Substitutions in a nanobody directed at high-potential iron-sulfur protein

The target is a bacterial high-potential iron-sulfur protein: MTKHTADTNRRRFIKLTVTGLAAAPLANAMFSGSAEAADMVSESEPTAVALKYKMDATKAPERKDKSAFCNNCSLYTGKPGDANGPCTVFGGKLVSSKGWCASWVKKA

The starting nanobody, numbered sequentially along its chain, is: QLQLVESGGGLVQAGGSMRLSCAASGTSDIIYNGWHRQAPGKQRELVAKIVGDYIDYDDSVKGRFTISRDNTKNTVYLQMNSLKVEDTAVYYCAAIVVSKEAEEYWGQGTQVTVSS

The two are predicted to dock like this:
Amino acid sequence: MTKHTADTNRRRFIKLTVTGLAAAPLANAMFSGSAEAADMVSESEPTAVALKYKMDATKAPERKDKSAFCNNCSLYTGKPGDANGPCTVFGGKLVSSKGWCASWVKKA
Amino acid sequence: QLQLVESGGGLVQAGGSMRLSCAASGTSDIIYNGWHRQAPGKQRELVAKIVGDYIDYDDSVKGRFTISRDNTKNTVYLQMNSLKVEDTAVYYCAAIVVSKEAEEYWGQGTQVTVSS
């Protein structure tokens, strides 16, 4: 009653089985090995909720300037053609380049 | 917890000037300061904001209003010059804090009345 027979050892077996690379060739595509080290900002995380961040700027009800997007924000440090890039108010996490948040400031 | 207290509102003649203050008390890392206003029968609207070293204004106040921050006093100011009757509103300061979880804080509001 103090312990179950399916403790840590069974979980280690499951972990070991998962590391068996049955799909390694498929997952080896350059898409997964690219510069996707930084996490994407979730619309539901505390900072995003407070800043009213939307990945699709057209869904942001508090956005008044319809030309305002992350890709033309002073706080966005991604490249012009990227689908997403880092934002300083999110600690360098990735935002959608076509997103928006309340911290938006027109890029000079 | 963060507490925001506005002061400096009141009655002023059109063309006049007024400075609002927003003192923050508490231990928090503020990433965003803003001034908003709500005129009678209208929705609350952003007037000015500071995010890091960047400042932005609503077009209706550009050139007349100046937002500033004194970090030693933990206070944000709104200098309002060339006031117009349409600037009459309750003015609120806002701050967004990021620590373990981001929170939005608002002051109680201060009335600004611009008489013609």
């Amino acid at each position: 009653m103090t312990k179950h027979t399916a403790d840590t050892n069974r979980r280690r077996f499951i972990k070991l089985t998962v590391t068996g690379l049955a799909a390694a060739p498929l997952a080896n595509a350059m898409f997964s090995g690219s510069a996707e080290a930084a996490d994407m900002v979730s619309e539901s995380e505390p900072t995003a909720v407070a800043l009213k961040y939307k990945m699709d700027a057209t869904k942001a009800p508090e956005r008044k300037d319809k030309s305002a997007f992350c890709n033309n924000c002073s706080l966005y440090t991604g490249k012009p053609g990227d689908a997403n890039g880092p934002c300083t108010v999110f600690g360098g996490k990735l935002v959608s380049s076509k997103g928006w948040c309340a911290s938006w400031v027109k890029k000079a | 917890q963060l507490q925001l207290v506005e002061s400096g509102g009141g009655l002023v003649q059109a063309g006049g000037s007024m400075r609002l203050s927003c003192a923050a008390s508490g231990t928090s890392d503020i990433i965003y300061n803003g001034w908003h206003r709500q005129a009678p029968g209208k929705q609350r609207e952003l007037v000015a904001k500071i995010v890091g070293d960047y400042i932005d204004y609503d077009d209706s106040v550009k050139g007349r209003f100046t937002i500033s921050r004194d970090n030693t006093k933990n206070t944000v100011y709104l200098q309002m010059n060339s006031l117009k009757v349409e600037d009459t509103a309750v003015y609120y300061c806002a701050a967004i804090v990021v620590s373990k979880e981001a929170e939005e804080y608002w002051g109680q509001g201060t009335q600004v009345t611009v008489s013609s």

All structures and binding outcomes described here come from computation, and none has been measured.

The first step introduces S99->G and K100->E in CDR3, which presumably make the binder superior to the starting design. Neither original residue holds a steady contact, whereas G99 forms a backbone hydrogen bond to target T47 and E100 grazes target P46. Binder Y32 also gains packing against target A102, while binder E45 loses its salt bridge to target K64. Glycine may let the loop approach the target's helix, though this step cannot separate the two effects. Both substitutions enter the working design.

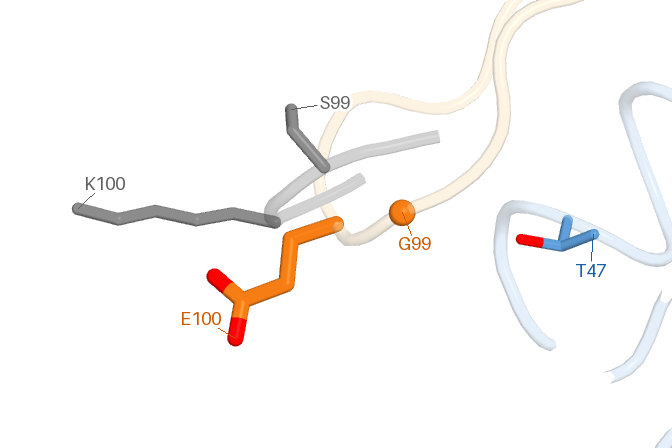
S99->G and K100->E near target T47, with old side chains in gray, new ones in orange and the target in blue. Each close-up shows one of several predicted models, with close polar atoms joined by dashes; a bond that most other predictions lack is treated as absent in the text.

If V97->T is introduced in CDR3, the predicted verdict is improvement. Both of these similarly shaped residues only brush target A50, but the pose shifts, bringing binder D29 against target I14 and binder I31 against target L16. The benefit may therefore be indirect. T97 is carried forward.

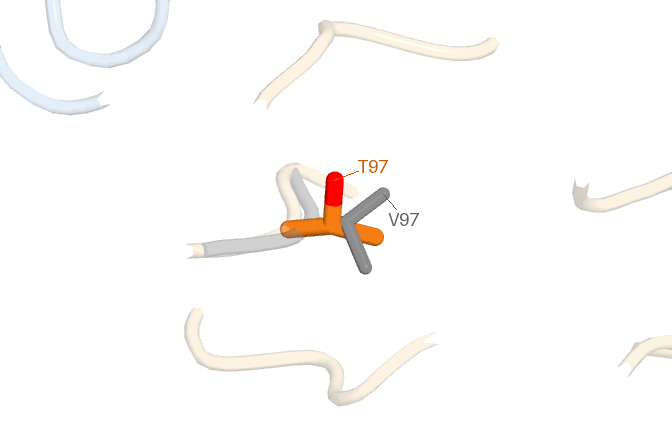
V97->T, with the old binder laid onto the new pose.

In simulations of the complex, the G52->F variant is predicted to bind about as favorably as the working design. This CDR2 glycine only grazes target L16, while phenylalanine rests on target L75, T88 and V89. The pose moves, however, and the contacts just gained by binder D29 and I31 disappear, perhaps cancelling the benefit. G52 stays.

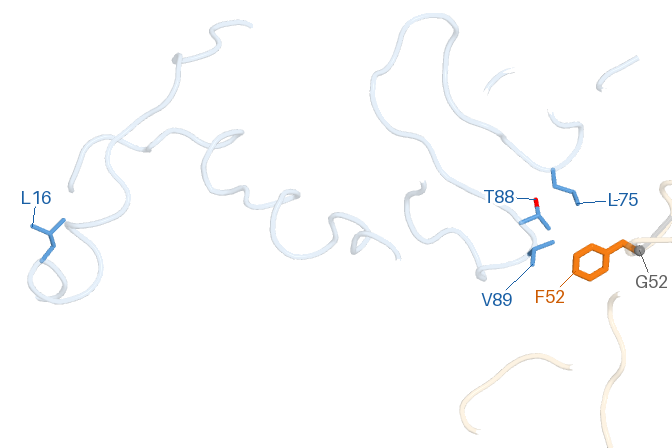
G52->F with target L16, L75, T88 and V89.

Judged against the working design, V51->H in CDR2 confers greatly diminished predicted binding. Valine nestles among target L75, S103 and V105, and with histidine no reliable pose emerges. A larger, polar ring probably fits this mostly hydrophobic patch poorly, and V51 is kept.

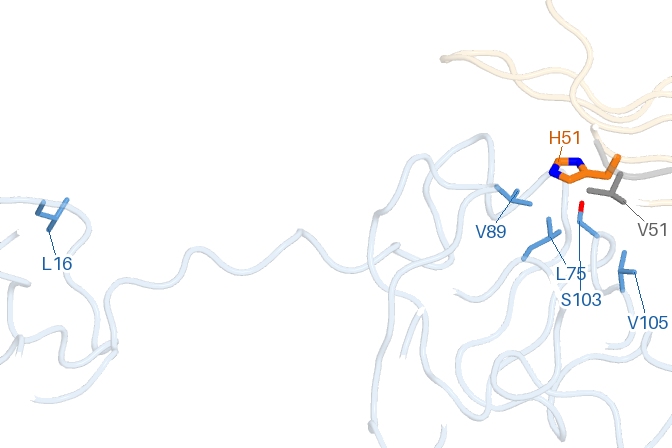
V51->H with target L16, L75, V89, S103 and V105.

The form carrying I55->T in CDR2 and V98->S in CDR3 is expected to perform better than the working design. Position 55 skims target V105 before and after. V98 lies against target I14 and T47, whereas S98 only just reaches T47. As the pose shifts, binder I31 trades target L16 for L51, and binder D29 leaves target I14. The new hydrophobic pairing may help, but neither substitution can be credited alone. Both are adopted.

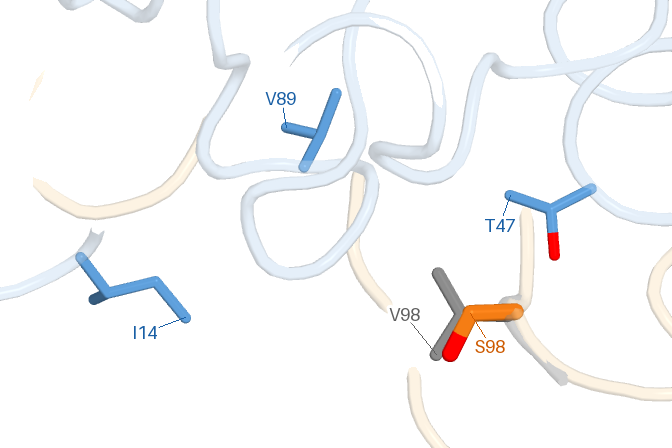
V98->S with target I14, T47 and V89.

Together, V51->G and Y54->V in CDR2 yield a binder predicted to grip the target far less firmly. G51 gives up valine's packing on target L75, S103 and V105 for faint contact with L75 and V89, while V54 still meets tyrosine's partners, target S74, L75 and V105. Binder Y32 moves from target A102 to L51, and binder D56 settles on target V105. Two smaller side chains probably bury less of this patch, and the pair is dropped.

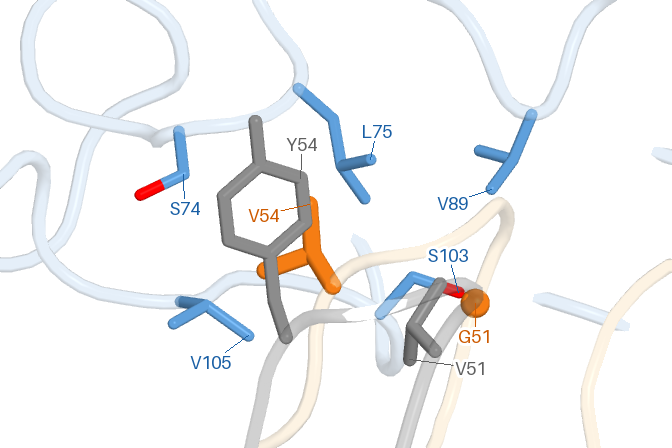
V51->G and Y54->V with target S74, L75, V89, S103 and V105.

For binding, D56->S in CDR2 with G99->S in CDR3 presumably makes the binder inferior to the working design. Aspartate lightly touches target W104, V105 and K106, and its replacement packs against V105. S99 retains the backbone hydrogen bond to target T47. These contacts do not explain the decline, and neither substitution is kept.

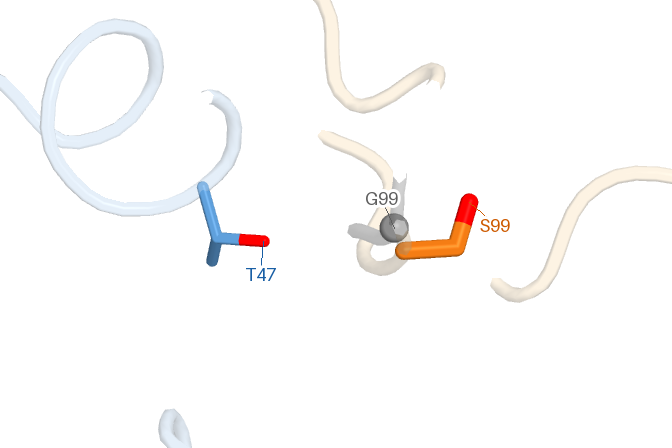
G99->S beside target T47.

If D58->N is introduced in CDR2, the computed verdict is essentially no change. Neither residue contacts the target consistently, so the charge here seems to matter little. D58 remains.

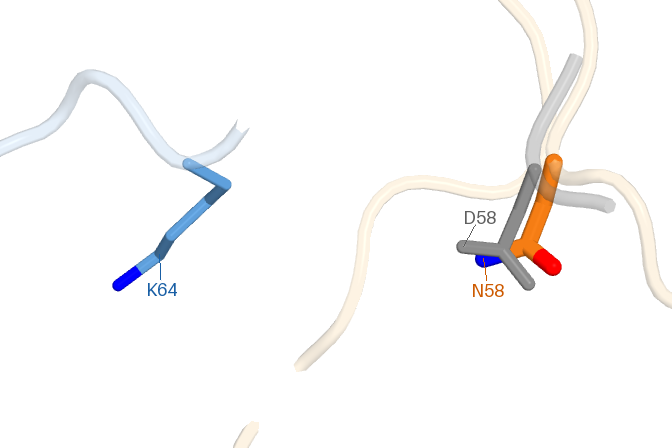
D58->N with target K64.

In simulations, the CDR3 variant S98->M is predicted to bind less favorably than the working design. Both side chains merely graze target T47, so the contacts offer no clear cause, although methionine may leave more hydrophobic surface exposed. S98 is retained.

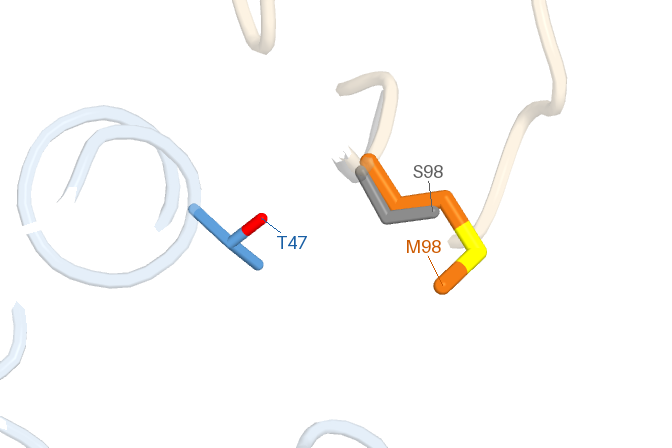
S98->M beside target T47.

Judged against the working design, G99->S alone confers diminished predicted binding. S99 only brushes target P46 and T47, and the backbone hydrogen bond to T47 passes to binder S98. Since the earlier variant with S56 and S99 keeps that bond at position 99 and also declines, glycine's backbone freedom may matter more than the bond itself. G99 stays.

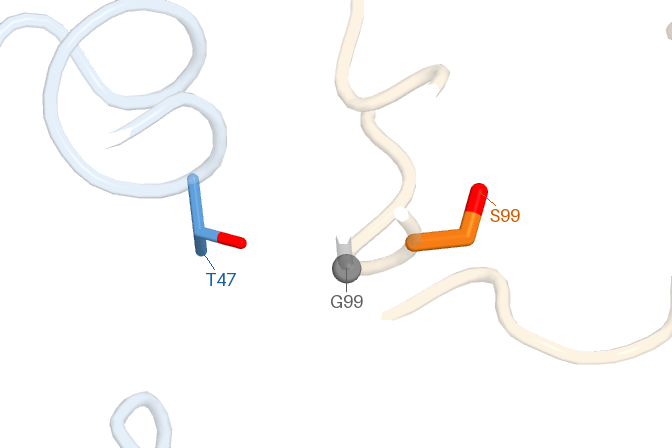
G99->S with target T47.

The form with Y32->P in CDR1 and G99->S is expected to perform far worse than the working design. The original residues pack against target A102 and hydrogen-bond to target T47, respectively, but the variant cannot be placed with confidence. Proline may distort CDR1, adding to the cost of serine. Both are set aside.

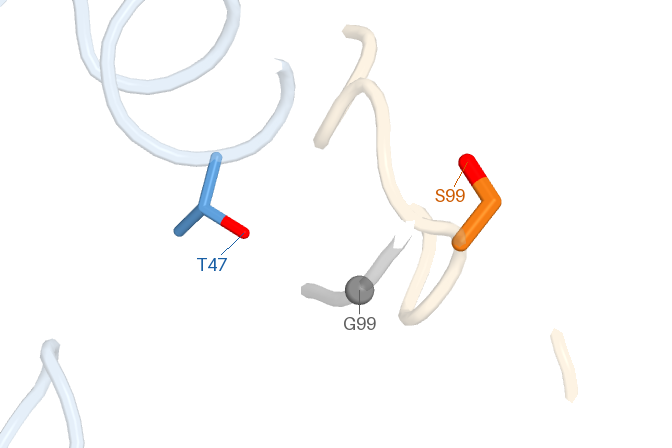
G99->S near target T47, with the variant laid onto the earlier design's pose.

Combining Y32->I and Y54->L yields a binder modelled to grip the target less firmly. I32 adds target L51 and S103 to the existing A102 contact, but L54 loses target S74 while keeping L75 and V105, and binder V51 no longer packs against L75. Looser CDR2 packing may outweigh the gain in CDR1. Both tyrosines stay.

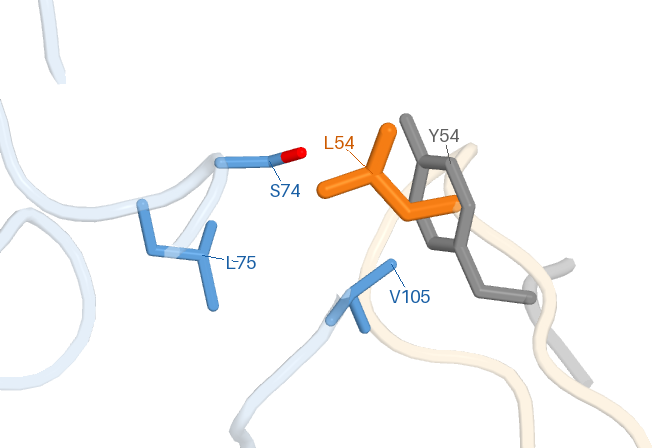
Y54->L with target S74, L75 and V105.

In terms of binding, K49->V in CDR2 with A102->E in CDR3 presumably makes the binder far inferior to the working design. Lysine donates hydrogen bonds to the backbone of target A102 and W104, and the binder's own A102 sits against target P46 and T47. The variant has no dependable pose. Valine's side chain cannot supply those bonds, and glutamate may crowd the helix, so either could be responsible. Neither is adopted.

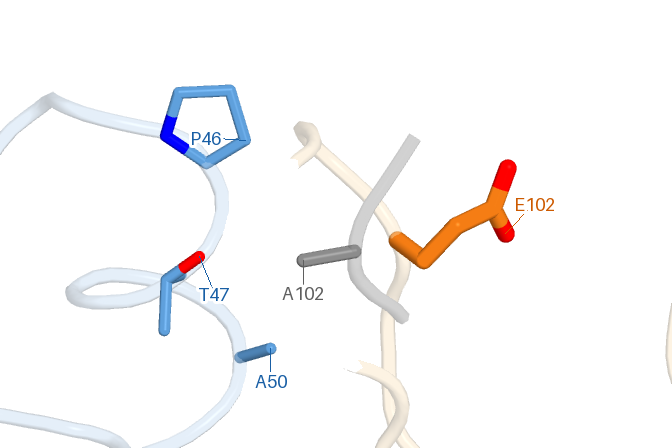
Binder A102->E near target P46, T47 and A50, with the variant laid onto the earlier design's pose.

If I31->L in CDR1 and A102->L in CDR3 are introduced, the predicted verdict is severe impairment. Residue 31 moves from target L51 to V89, and L102 loses alanine's hold on target P46 and T47, which binder E103 takes over. The hydrogen bond from binder G99 to target T47 also disappears. The bulkier residue at 102 may displace the loop, although its effect is not isolated. The working design is unchanged.

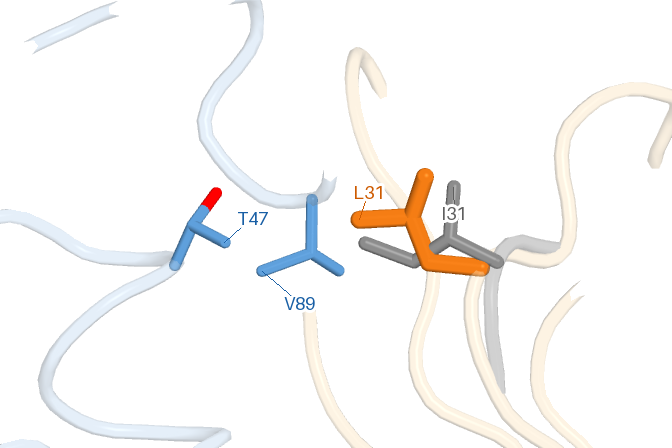
I31->L with target T47 and V89, the old binder laid onto the new pose.

In simulations, the variant with Y54->G and G99->T is predicted to bind far less favorably than the working design. Tyrosine's packing across target S74, L75 and V105 shrinks to a faint touch on V105, and T99 loses the bond to target T47 without gaining a steady contact. Weakening two separate anchors probably accounts for the size of the loss, and the pair is discarded.

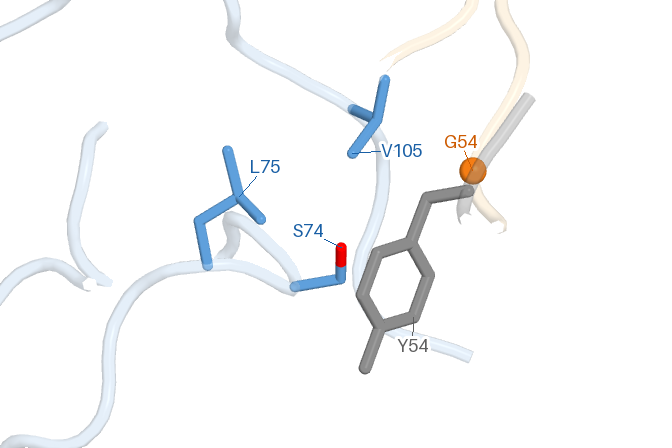
Y54->G with target S74, L75 and V105.

The form with Y32->V and E100->R is expected to perform on a par with the working design. Packing by residue 32 moves from target A102 to S103, and residue 100 grazes target P46 with either charge. Both positions appear tolerant, unless their effects cancel. Y32 and E100 remain.

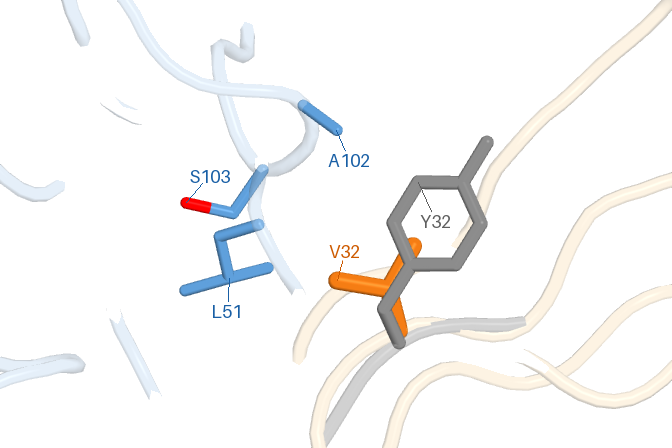
Y32->V with target L51, A102 and S103, the old binder laid onto the new pose.

Pairing I31->L in CDR1 with I96->Y in CDR3 yields a binder predicted to grip the target much less firmly. Isoleucine 31 packs against target L51, whereas leucine only skims T47, L51 and V89. Y96 meets target A50 and L51, as I96 does. The ring may be too bulky, or leucine, present in two poorly performing variants, may have an unsuitable shape. Neither is kept.

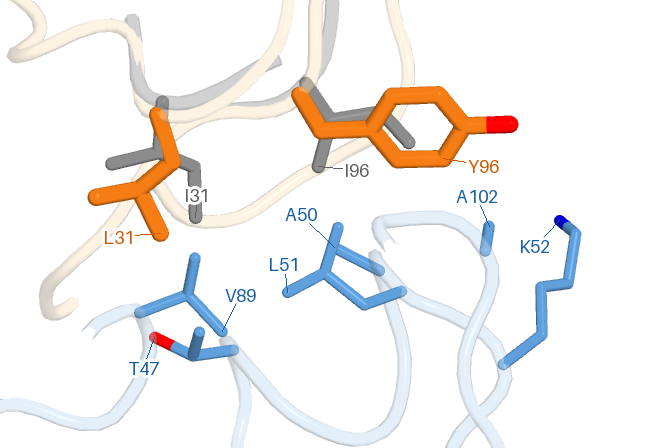
I31->L and I96->Y with target T47, A50, L51, K52, V89 and A102.

The best design overall carries I55->T, V97->T, V98->S, S99->G and K100->E. It has a confidently modelled interface and is predicted to bind far better than the start: QLQLVESGGGLVQAGGSMRLSCAASGTSDIIYNGWHRQAPGKQRELVAKIVGDYTDYDDSVKGRFTISRDNTKNTVYLQMNSLKVEDTAVYYCAAITSGEEAEEYWGQGTQVTVSS

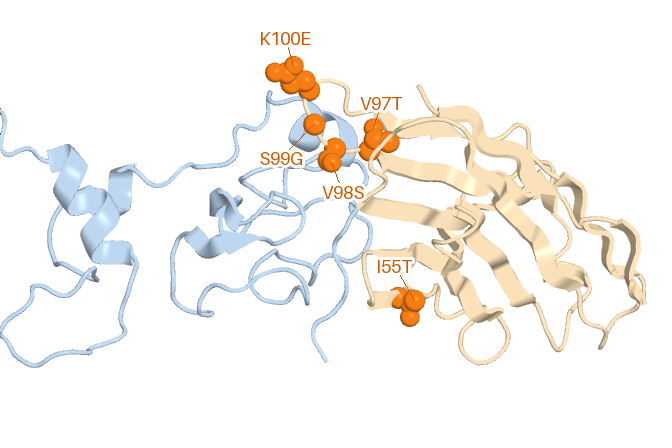
The final complex, with the target in pale blue, the binder in pale orange and side chains that differ from the start as orange spheres.

The predictions favor a binder that covers two areas of this target. On the target's loops, they favor a compact hydrophobic valine at binder position 51 against L75, S103 and V105, a broad tyrosine at 54 over S74, L75 and V105, and a lysine at 49 to hydrogen-bond to the backbone of A102 and W104. Along the target's helical stretch, they favor isoleucines at binder positions 31 and 96 against L51, a small alanine at 102 against P46 and T47, and glycine at 99 with its backbone bonded to T47. Of these, only positions 51 and 99 are varied alone, and the salt bridge from binder E104 to target K52 is never probed.

Small polar residues are favored at binder positions 97 and 98, while 52, 58 and perhaps 32 and 100 allow some variation. The predictions argue against histidine at 51, methionine at 98 and serine at 99. On the weaker evidence of paired substitutions, they also discourage shrinking 51 or 54, enlarging 96 or 102, removing the lysine at 49, and placing leucine at 31 or proline at 32.